A surface that mixes charged and greasy groups poses a double problem: a binder has to cover the hydrocarbon without stranding the neighbouring charges away from water or a partner. The site considered here, on a bacterial BrnT family toxin, was of this kind. Lysines, glutamates and an arginine lay among isoleucine, valine and phenylalanine side chains, and the binder facing them was a nanobody (VHH).

Target sequence: MKIEKVVIPAGIENKIESKHNVRVNEIRQALINEPRIRFAEKGNVKGNDVYVAFGRTFGGRYLSVFFVYKPENKTGIVISARDMTKKERKAYGKK

Starting nanobody: DVQLVESGGGLVQPGGSLRLSCAASESNFARHHMAWYRQGPGEQRELVAVIWTSGVTDYADSVKGRFTISRDNAKNMVYLLMSNLRPEDTAVYYCNRGNRRPWGQGTQVTVSS

Predicted structure:
Amino acid sequence: MKIEKVVIPAGIENKIESKHNVRVNEIRQALINEPRIRFAEKGNVKGNDVYVAFGRTFGGRYLSVFFVYKPENKTGIVISARDMTKKERKAYGKK
Amino acid sequence: DVQLVESGGGLVQPGGSLRLSCAASESNFARHHMAWYRQGPGEQRELVAVIWTSGVTDYADSVKGRFTISRDNAKNMVYLLMSNLRPEDTAVYYCNRGNRRPWGQGTQVTVSS
Repeated sequence: MKIEKVVIPAGIENKIESKHNVRVNEIRQALINEPRIRFAEKGNVKGNDVYVAFGRTFGGRYLSVFFVYKPENKTGIVISARDMTKKERKAYGKK
Repeated sequence: DVQLVESGGGLVQPGGSLRLSCAASESNFARHHMAWYRQGPGEQRELVAVIWTSGVTDYADSVKGRFTISRDNAKNMVYLLMSNLRPEDTAVYYCNRGNRRPWGQGTQVTVSS
């Protein structure tokens, strides 16, 4: 999966920042910086499936970013983001 | 496949400036994000700057405020304007499409008094 554009709706941006103290630039960075992308949840409508990207910000913060992928223009539409859990960080580091 | 040619490196004094260029041979250049990476002596290659297809940019904290990434989609070119250079910026600089093979030869930047 290649992500060429990131869309973070303003309502989602505000919620993520207030709830998880994750900034928009950190979300974009996690999606480009060595991301490991997994299928997370089937959507109710075709093209609404949810994926998670496990990635690091340029400052080294470990994030889990949840998004809907639109393959026609390779766009990730962000729906949530948070710090990785300890289990997720351990799995991400194993290579 | 894709060929990437970096240029514009050189020897510069601390506080100096350089403009790096990256020529890409891909016909769909405008549909891809582009990034600059660097690899210092004995170090792993690190991501320095990204320009997304939307034009949004992201920078490593170590270079924010000093480096500017830009692109010219008509010419299939990516640039990195580096200002207020420091010895720790010494590295081989590479452009790439998200850490993908093949890598170009890179361009050496050396910051030394």

Residues are numbered sequentially along each chain, without an antibody numbering scheme. Every structure, and every gain or loss described, was estimated by computation and not measured. Each mutant was made from, and compared with, the parent sequence, meaning the best design up to that point.

The first mutant combined Ser54Asp and Thr57Ala in the binder's CDR2. Ser54 had no lasting contact with the target, and Thr57 only grazed target Arg28. The pair was expected to raise affinity and was carried forward. Asp54 now rested against target Lys5, while Ala57 remained at the fringe of Arg28. A carboxylate near a lysine was a plausible benefit, although no salt bridge appeared and neither mutation was tested alone.

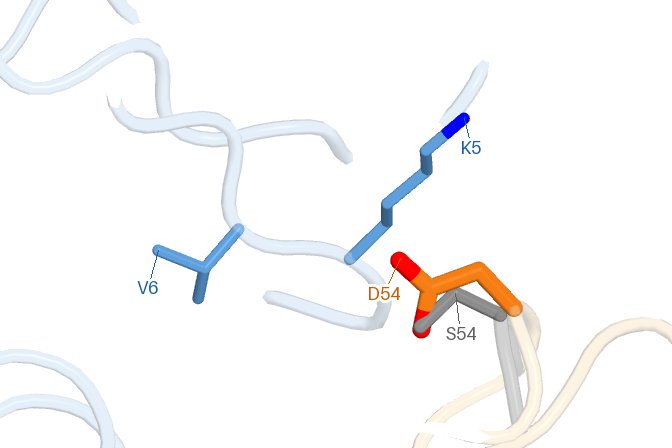
Ser54Asp beside target Lys5 and Val6, with the old side chain gray, the new one orange and target residues blue. Each close-up shows one of several predicted models, with close polar atoms joined by dashes; the text follows the consensus of the predictions, so the two can differ.

Arg31Glu reversed the charge of a CDR1 residue that just brushed target Glu4. The mutant was predicted to bind more tightly than the parent sequence, and so replaced it. Glu31 touched Glu4 no more than the arginine had, so direct contacts did not explain the gain. Longer-range attraction to the target's nearby lysines may have contributed.

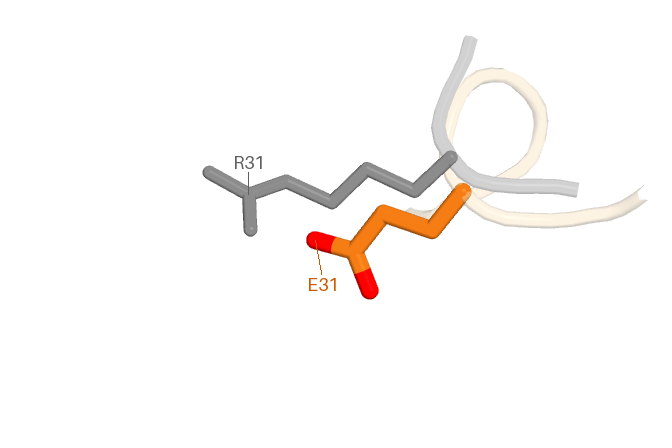
Arg31Glu, with no target residue close enough to be drawn.

Val56Ala and Arg100Lys were made together. Binder Val56 lay against target Arg28, and Arg100, in CDR3, lay against target Lys2 despite their shared positive charge. As a result of the two mutations, predicted affinity was lost. Ala56 still reached Arg28, whereas Lys100 stayed near Lys2 without packing against it. Keeping the repulsion while giving up the packing could have been costly, as could the smaller surface of alanine.

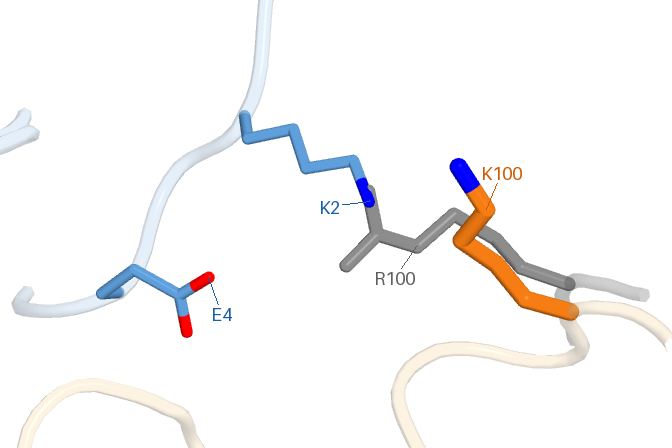
Arg100Lys with target Lys2 and Glu4.

Thr53Pro and Asp54Tyr altered adjacent CDR2 residues. Thr53 sat against target Glu4 and hydrogen-bonded to its backbone, partly through its own main chain, while Asp54 touched target Lys5. In the prediction, this change seemed to hurt badly. No binding orientation could be assigned with confidence. Proline lacks an amide hydrogen and restricts the backbone, so it may have disrupted the main-chain pairing, though the bulky tyrosine could have shared the blame.

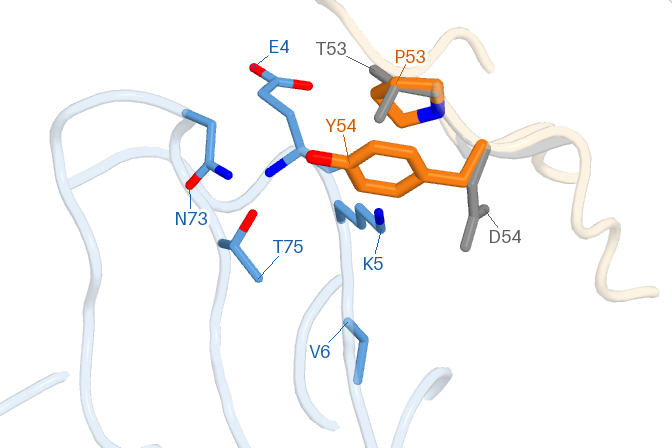
Thr53Pro and Asp54Tyr laid onto the earlier design's pose, near target Glu4, Lys5 and Val6.

Val56Leu added a single carbon to the binder side chain resting on target Arg28. The computed effect on binding was strongly unfavorable, and the mutant had no reliable placement on the target. Valine branches close to the backbone, whereas leucine branches further out, so the space beside Arg28 may have suited only a compact shape. A substitution that looks conservative need not be so at an interface.

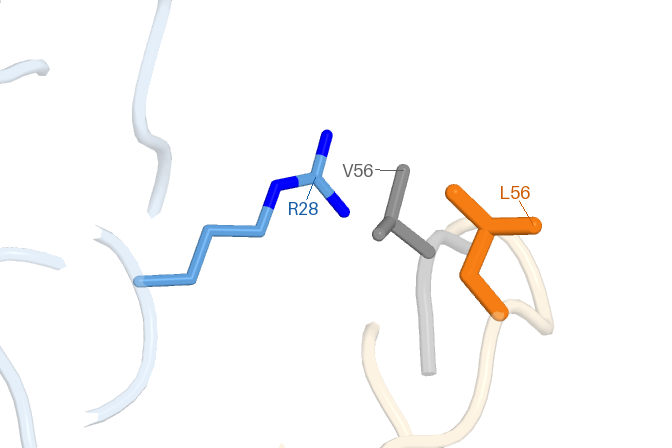
Val56Leu beside target Arg28.

Ala57Pro came with Arg100Leu, replacing one binder residue at the edge of target Arg28 and another in contact with target Lys2. Together they were expected to lower affinity sharply. The modelled complex was too uncertain for contacts to be read. Any relief of charge repulsion was apparently outweighed, perhaps by proline distorting CDR2 or by loss of the long arginine side chain.

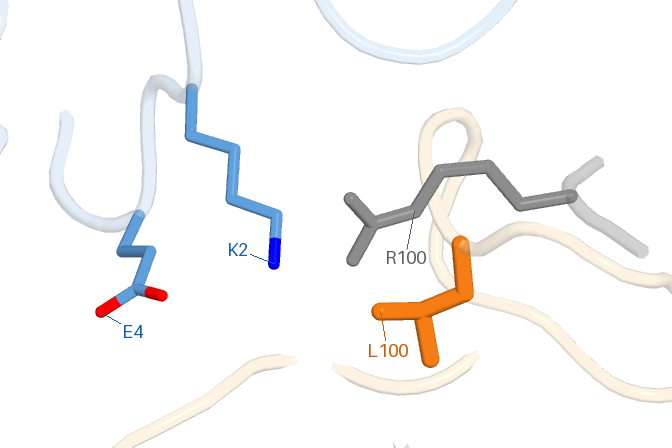
Arg100Leu with target Lys2 and Glu4.

His33Tyr and Thr53Tyr changed two of the binder's hydrogen-bonding partners for target Glu4; His33, in CDR1, also leaned on target Ile32. This mutant was predicted to be far looser than the parent sequence. The nanobody shifted, and neither tyrosine hydrogen-bonded to Glu4. Tyr33 lay against Glu4 and Ile32, while Tyr53 met target Lys5 and bonded to the backbone of Val6. Binder Asp54 gained a salt bridge to target Arg28, but binder Trp52 lost its hold on Ile3 and Glu4. The larger rings probably could not fit the original arrangement.

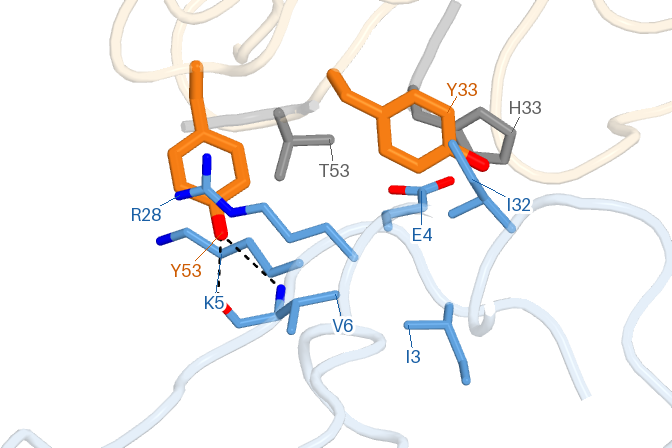
His33Tyr and Thr53Tyr among target Glu4, Lys5, Val6 and Ile32.

His33Phe was paired with Val56Ser, removing the histidine that linked target Glu4 and Ile32 and the valine beside target Arg28. Computed affinity fell as a result. In a shifted pose, Phe33 touched target Ile3, Glu4, Lys5 and Ile32, Ser56 hydrogen-bonded to Arg28, and binder Glu31 formed a salt bridge with Lys5. However, binder positions 32 and 33 lost their hydrogen bonds to Glu4, and Trp52 again left Ile3 and Glu4. The new contacts apparently did not repay those they displaced.

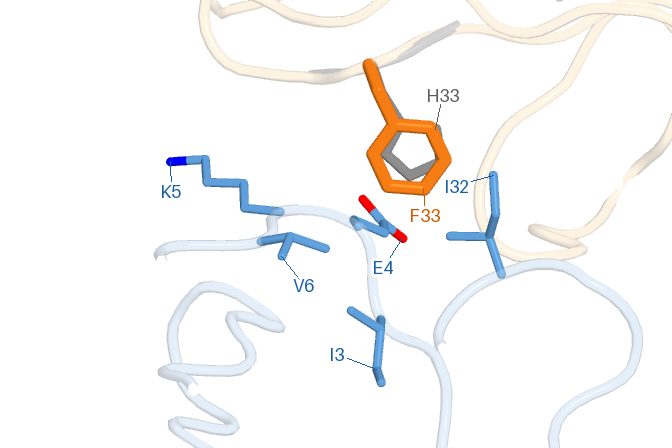
His33Phe with target Ile3, Glu4, Lys5 and Ile32, the old binder laid onto the new pose.

Gly98Met placed a long side chain at a CDR3 position that had no persistent target contact. It appeared to hurt predicted binding greatly, leaving no trustworthy pose to inspect. Glycine fits tight spaces and adopts backbone angles that other residues resist, so it may have mattered for the shape of the loop.

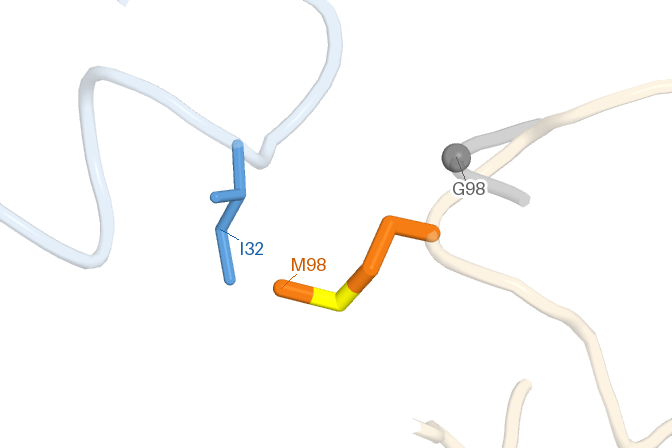
Gly98Met near target Ile32.

Trp52Met replaced the CDR2 indole that spread across target Ile3, Glu4, Lys5 and Val6 and reached Arg28 and Ile32 on the helix. The prediction was highly unfavorable, and no convincing complex emerged. Methionine is hydrophobic but narrow and flexible, and probably could not stand in for a broad, rigid ring spanning both parts of the site.

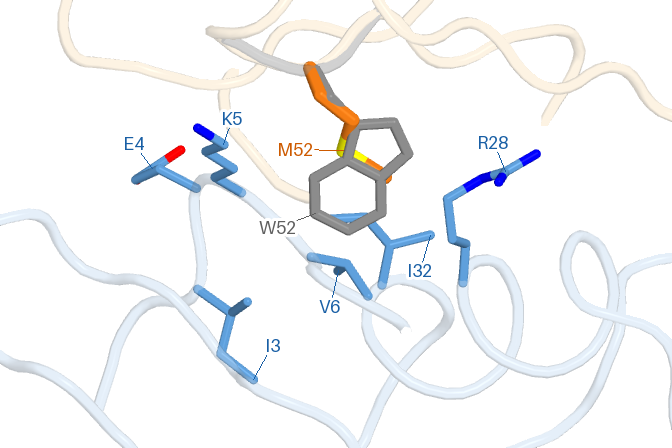
Trp52Met laid onto the earlier design's pose, with target Ile3 to Val6, Arg28 and Ile32.

His33Leu and Asn99Lys followed. Binder His33 hydrogen-bonded to target Glu4 and touched Ile32, while Asn99, in CDR3, only skimmed target Glu34. These mutations were expected to raise affinity, and both entered the parent sequence. Leu33 gave up one hydrogen bond but kept the backbone bond to Glu4 and the contact with Ile32. Lys99 formed a salt bridge with Glu34, and binder Arg97 gained a backbone hydrogen bond to target Lys2. Leucine plausibly suited the greasy Ile32 while lysine supplied a complementary charge, but their contributions could not be separated.

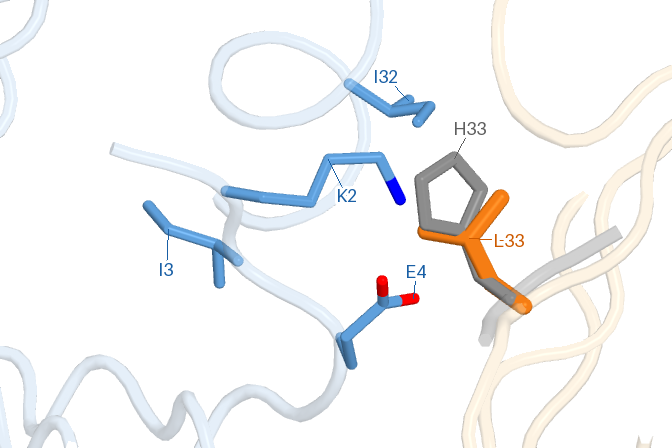
His33Leu with target Lys2, Ile3, Glu4 and Ile32.

His32Glu put an acid in place of a CDR1 histidine that hydrogen-bonded to target Glu4. The modelled binder was likely looser than the parent sequence. Glu32 touched Glu4 without that bond, and binder Arg97 traded its bond to target Lys2 for a salt bridge with Glu4. Turning a hydrogen-bonded pair into neighbouring negative charges was the probable cost.

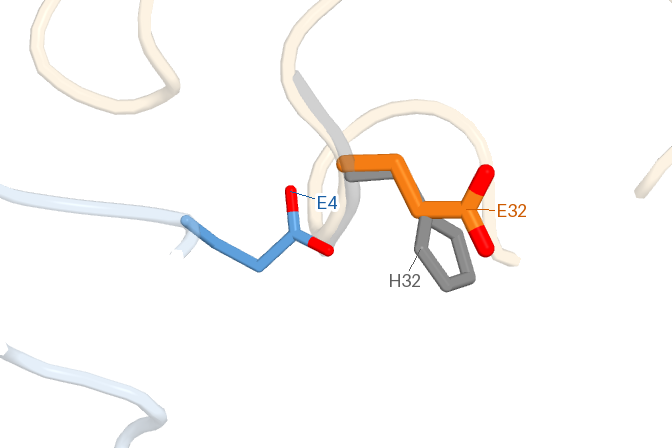
His32Glu beside target Glu4.

Trp52Leu exchanged the binder's large ring, which bridged the target's N-terminal segment and helix, for a branched aliphatic group. With this mutation, predicted affinity was lost. Leu52 kept most of the tryptophan's partners but no longer reached target Ile3. Nearby, binder Val50 settled against target Ile32, and binder Asp58 gained a hydrogen bond to Gln29 while losing its packing against Arg28. Leucine seemed to fill the space only in part.

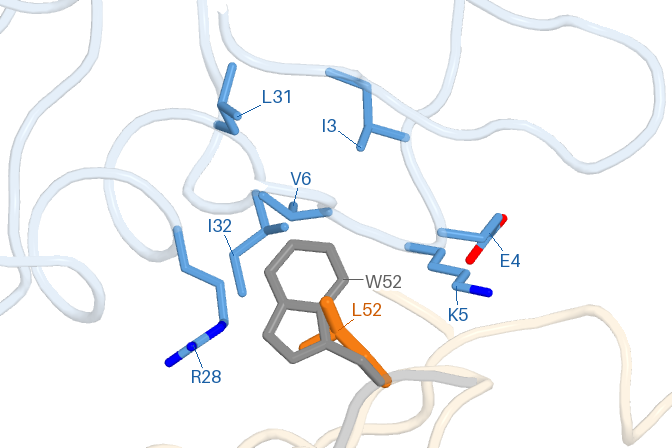
Trp52Leu among target Ile3 to Val6, Arg28 and Ile32.

His32Glu and Gly98Met were then combined, replacing the histidine bonded to target Glu4 and the glycine that had no steady partner. The combination seemed to hurt computed binding. Glu32 made only glancing contact with Glu4, as did Met98 with target Ile32. Binder Arg97 lost its hydrogen bond to target Lys2, and Arg100 its packing there, which suggested that CDR3 had been disturbed with little in return.

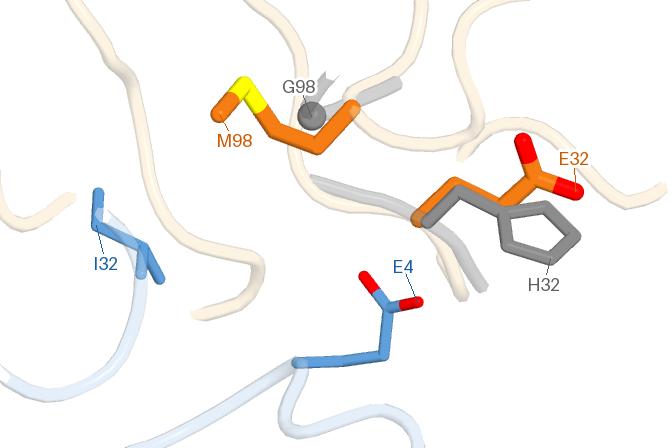
His32Glu and Gly98Met with target Glu4 and Ile32.

Asp54Glu lengthened the binder's acid next to target Lys5, and Tyr59Phe removed a hydroxyl from a ring at the margin of target Gln29 and Phe58. The predicted effect was unfavorable. Both new residues kept the old contacts, and binder His32 added packing against target Glu4, so the contacts offered no clear explanation.

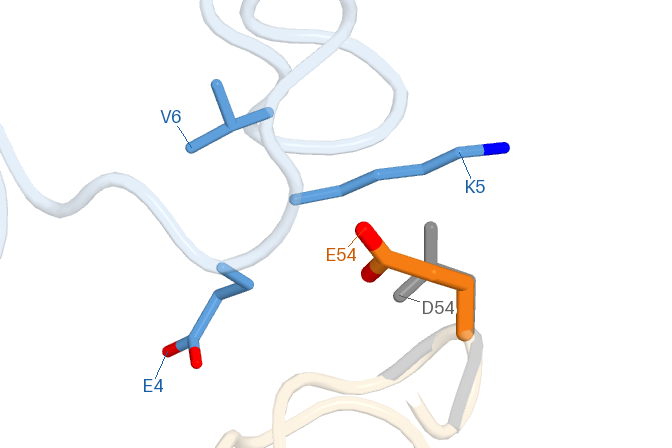
Asp54Glu with target Glu4, Lys5 and Val6.

Leu33Asp and Arg100Gly removed the leucine that met target Glu4 and Ile32 and the arginine lying along target Lys2. They were expected to lower affinity greatly. The nanobody moved, leaving Asp33 scarcely in reach of Ile32 and Gly100 without a partner. Binder His32 lost its bond to Glu4 and Trp52 slipped off Ile3 and Glu4, while framework residues made new contacts, including a salt bridge from Arg45 to target Glu34. A carboxylate was probably a poor neighbour for isoleucine, and glycine may also have loosened CDR3.

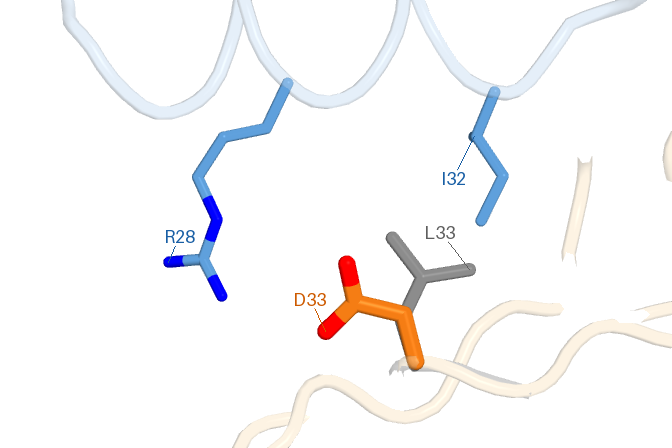
Leu33Asp with target Arg28 and Ile32, the old binder laid onto the new pose.

Trp52Tyr and Arg97Tyr changed the binder's bridging tryptophan and the residue making a backbone hydrogen bond to target Lys2. Binding was predicted to be much weaker than for the parent sequence. Tyr52 touched target Arg28 and Ile32 and hydrogen-bonded to the Arg28 backbone, but abandoned the stretch from Ile3 to Val6. Tyr97 made no stable contact. Both mutations thus released the target's N-terminal segment, which likely accounted for the decline.

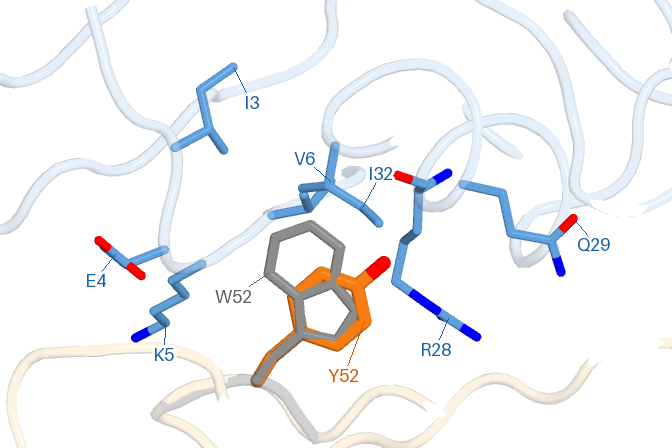
Trp52Tyr with target Ile3 to Val6, Arg28, Gln29 and Ile32.

Val50Ile and Val56Thr altered two CDR2 valines, the first lightly touching target Ile32 and Phe58 and the second resting on target Arg28. As a result, modelled affinity declined. Ile50 pressed more closely against Ile32 and Phe58, and Thr56 kept the contact with Arg28, so the loss was not evident from the contacts. Crowding by isoleucine or partial burial of the threonine hydroxyl might have been responsible.

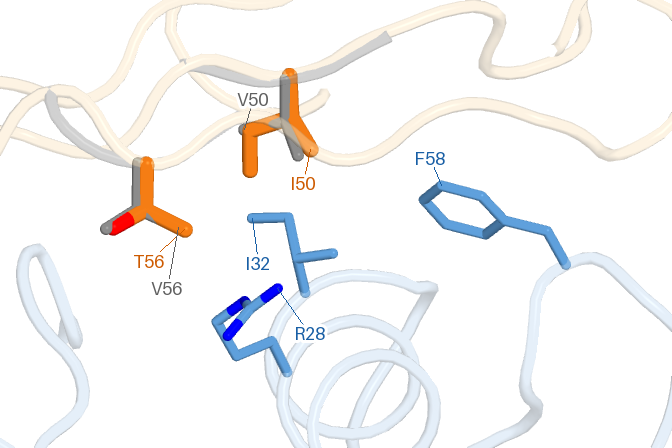
Val50Ile and Val56Thr with target Arg28, Ile32 and Phe58.

The best design overall carried Arg31Glu, His33Leu, Ser54Asp, Thr57Ala and Asn99Lys. It was predicted to bind far better than the starting nanobody, although its interface was modelled with only moderate confidence.

Final nanobody: DVQLVESGGGLVQPGGSLRLSCAASESNFAEHLMAWYRQGPGEQRELVAVIWTDGVADYADSVKGRFTISRDNAKNMVYLLMSNLRPEDTAVYYCNRGKRRPWGQGTQVTVSS

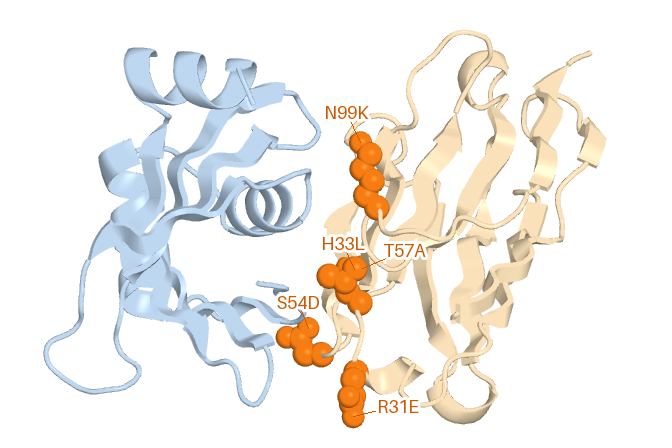
The whole final complex, with the target pale blue, the binder pale orange and the side chains that differ from the start as orange spheres.

The predictions favored a binder that held the target's N-terminal segment and its helix at once. Tryptophan at binder position 52 spanned the two better than any replacement tried. Around it, His32, Thr53 and Leu33 hydrogen-bonded to target Glu4, with the leucine also covering Ile32. Compact Val56 and acidic Asp58 met target Arg28, the latter through a salt bridge, and Leu47 touched target Phe58, although positions 47 and 58 were never varied.

At the rim, the favored binder carried acids at 31 and 54 and a lysine at 99 opposite target Glu34; of these, only Glu31 was tested alone. It also kept Arg97 and Arg100 beside target Lys2. The predictions argued against shrinking Trp52, lengthening Val56, placing an acid at 32 or putting bulk at Gly98. With less certainty, because the mutations came in pairs, they also disfavored prolines in CDR2 and phenylalanine, tyrosine or aspartate at position 33.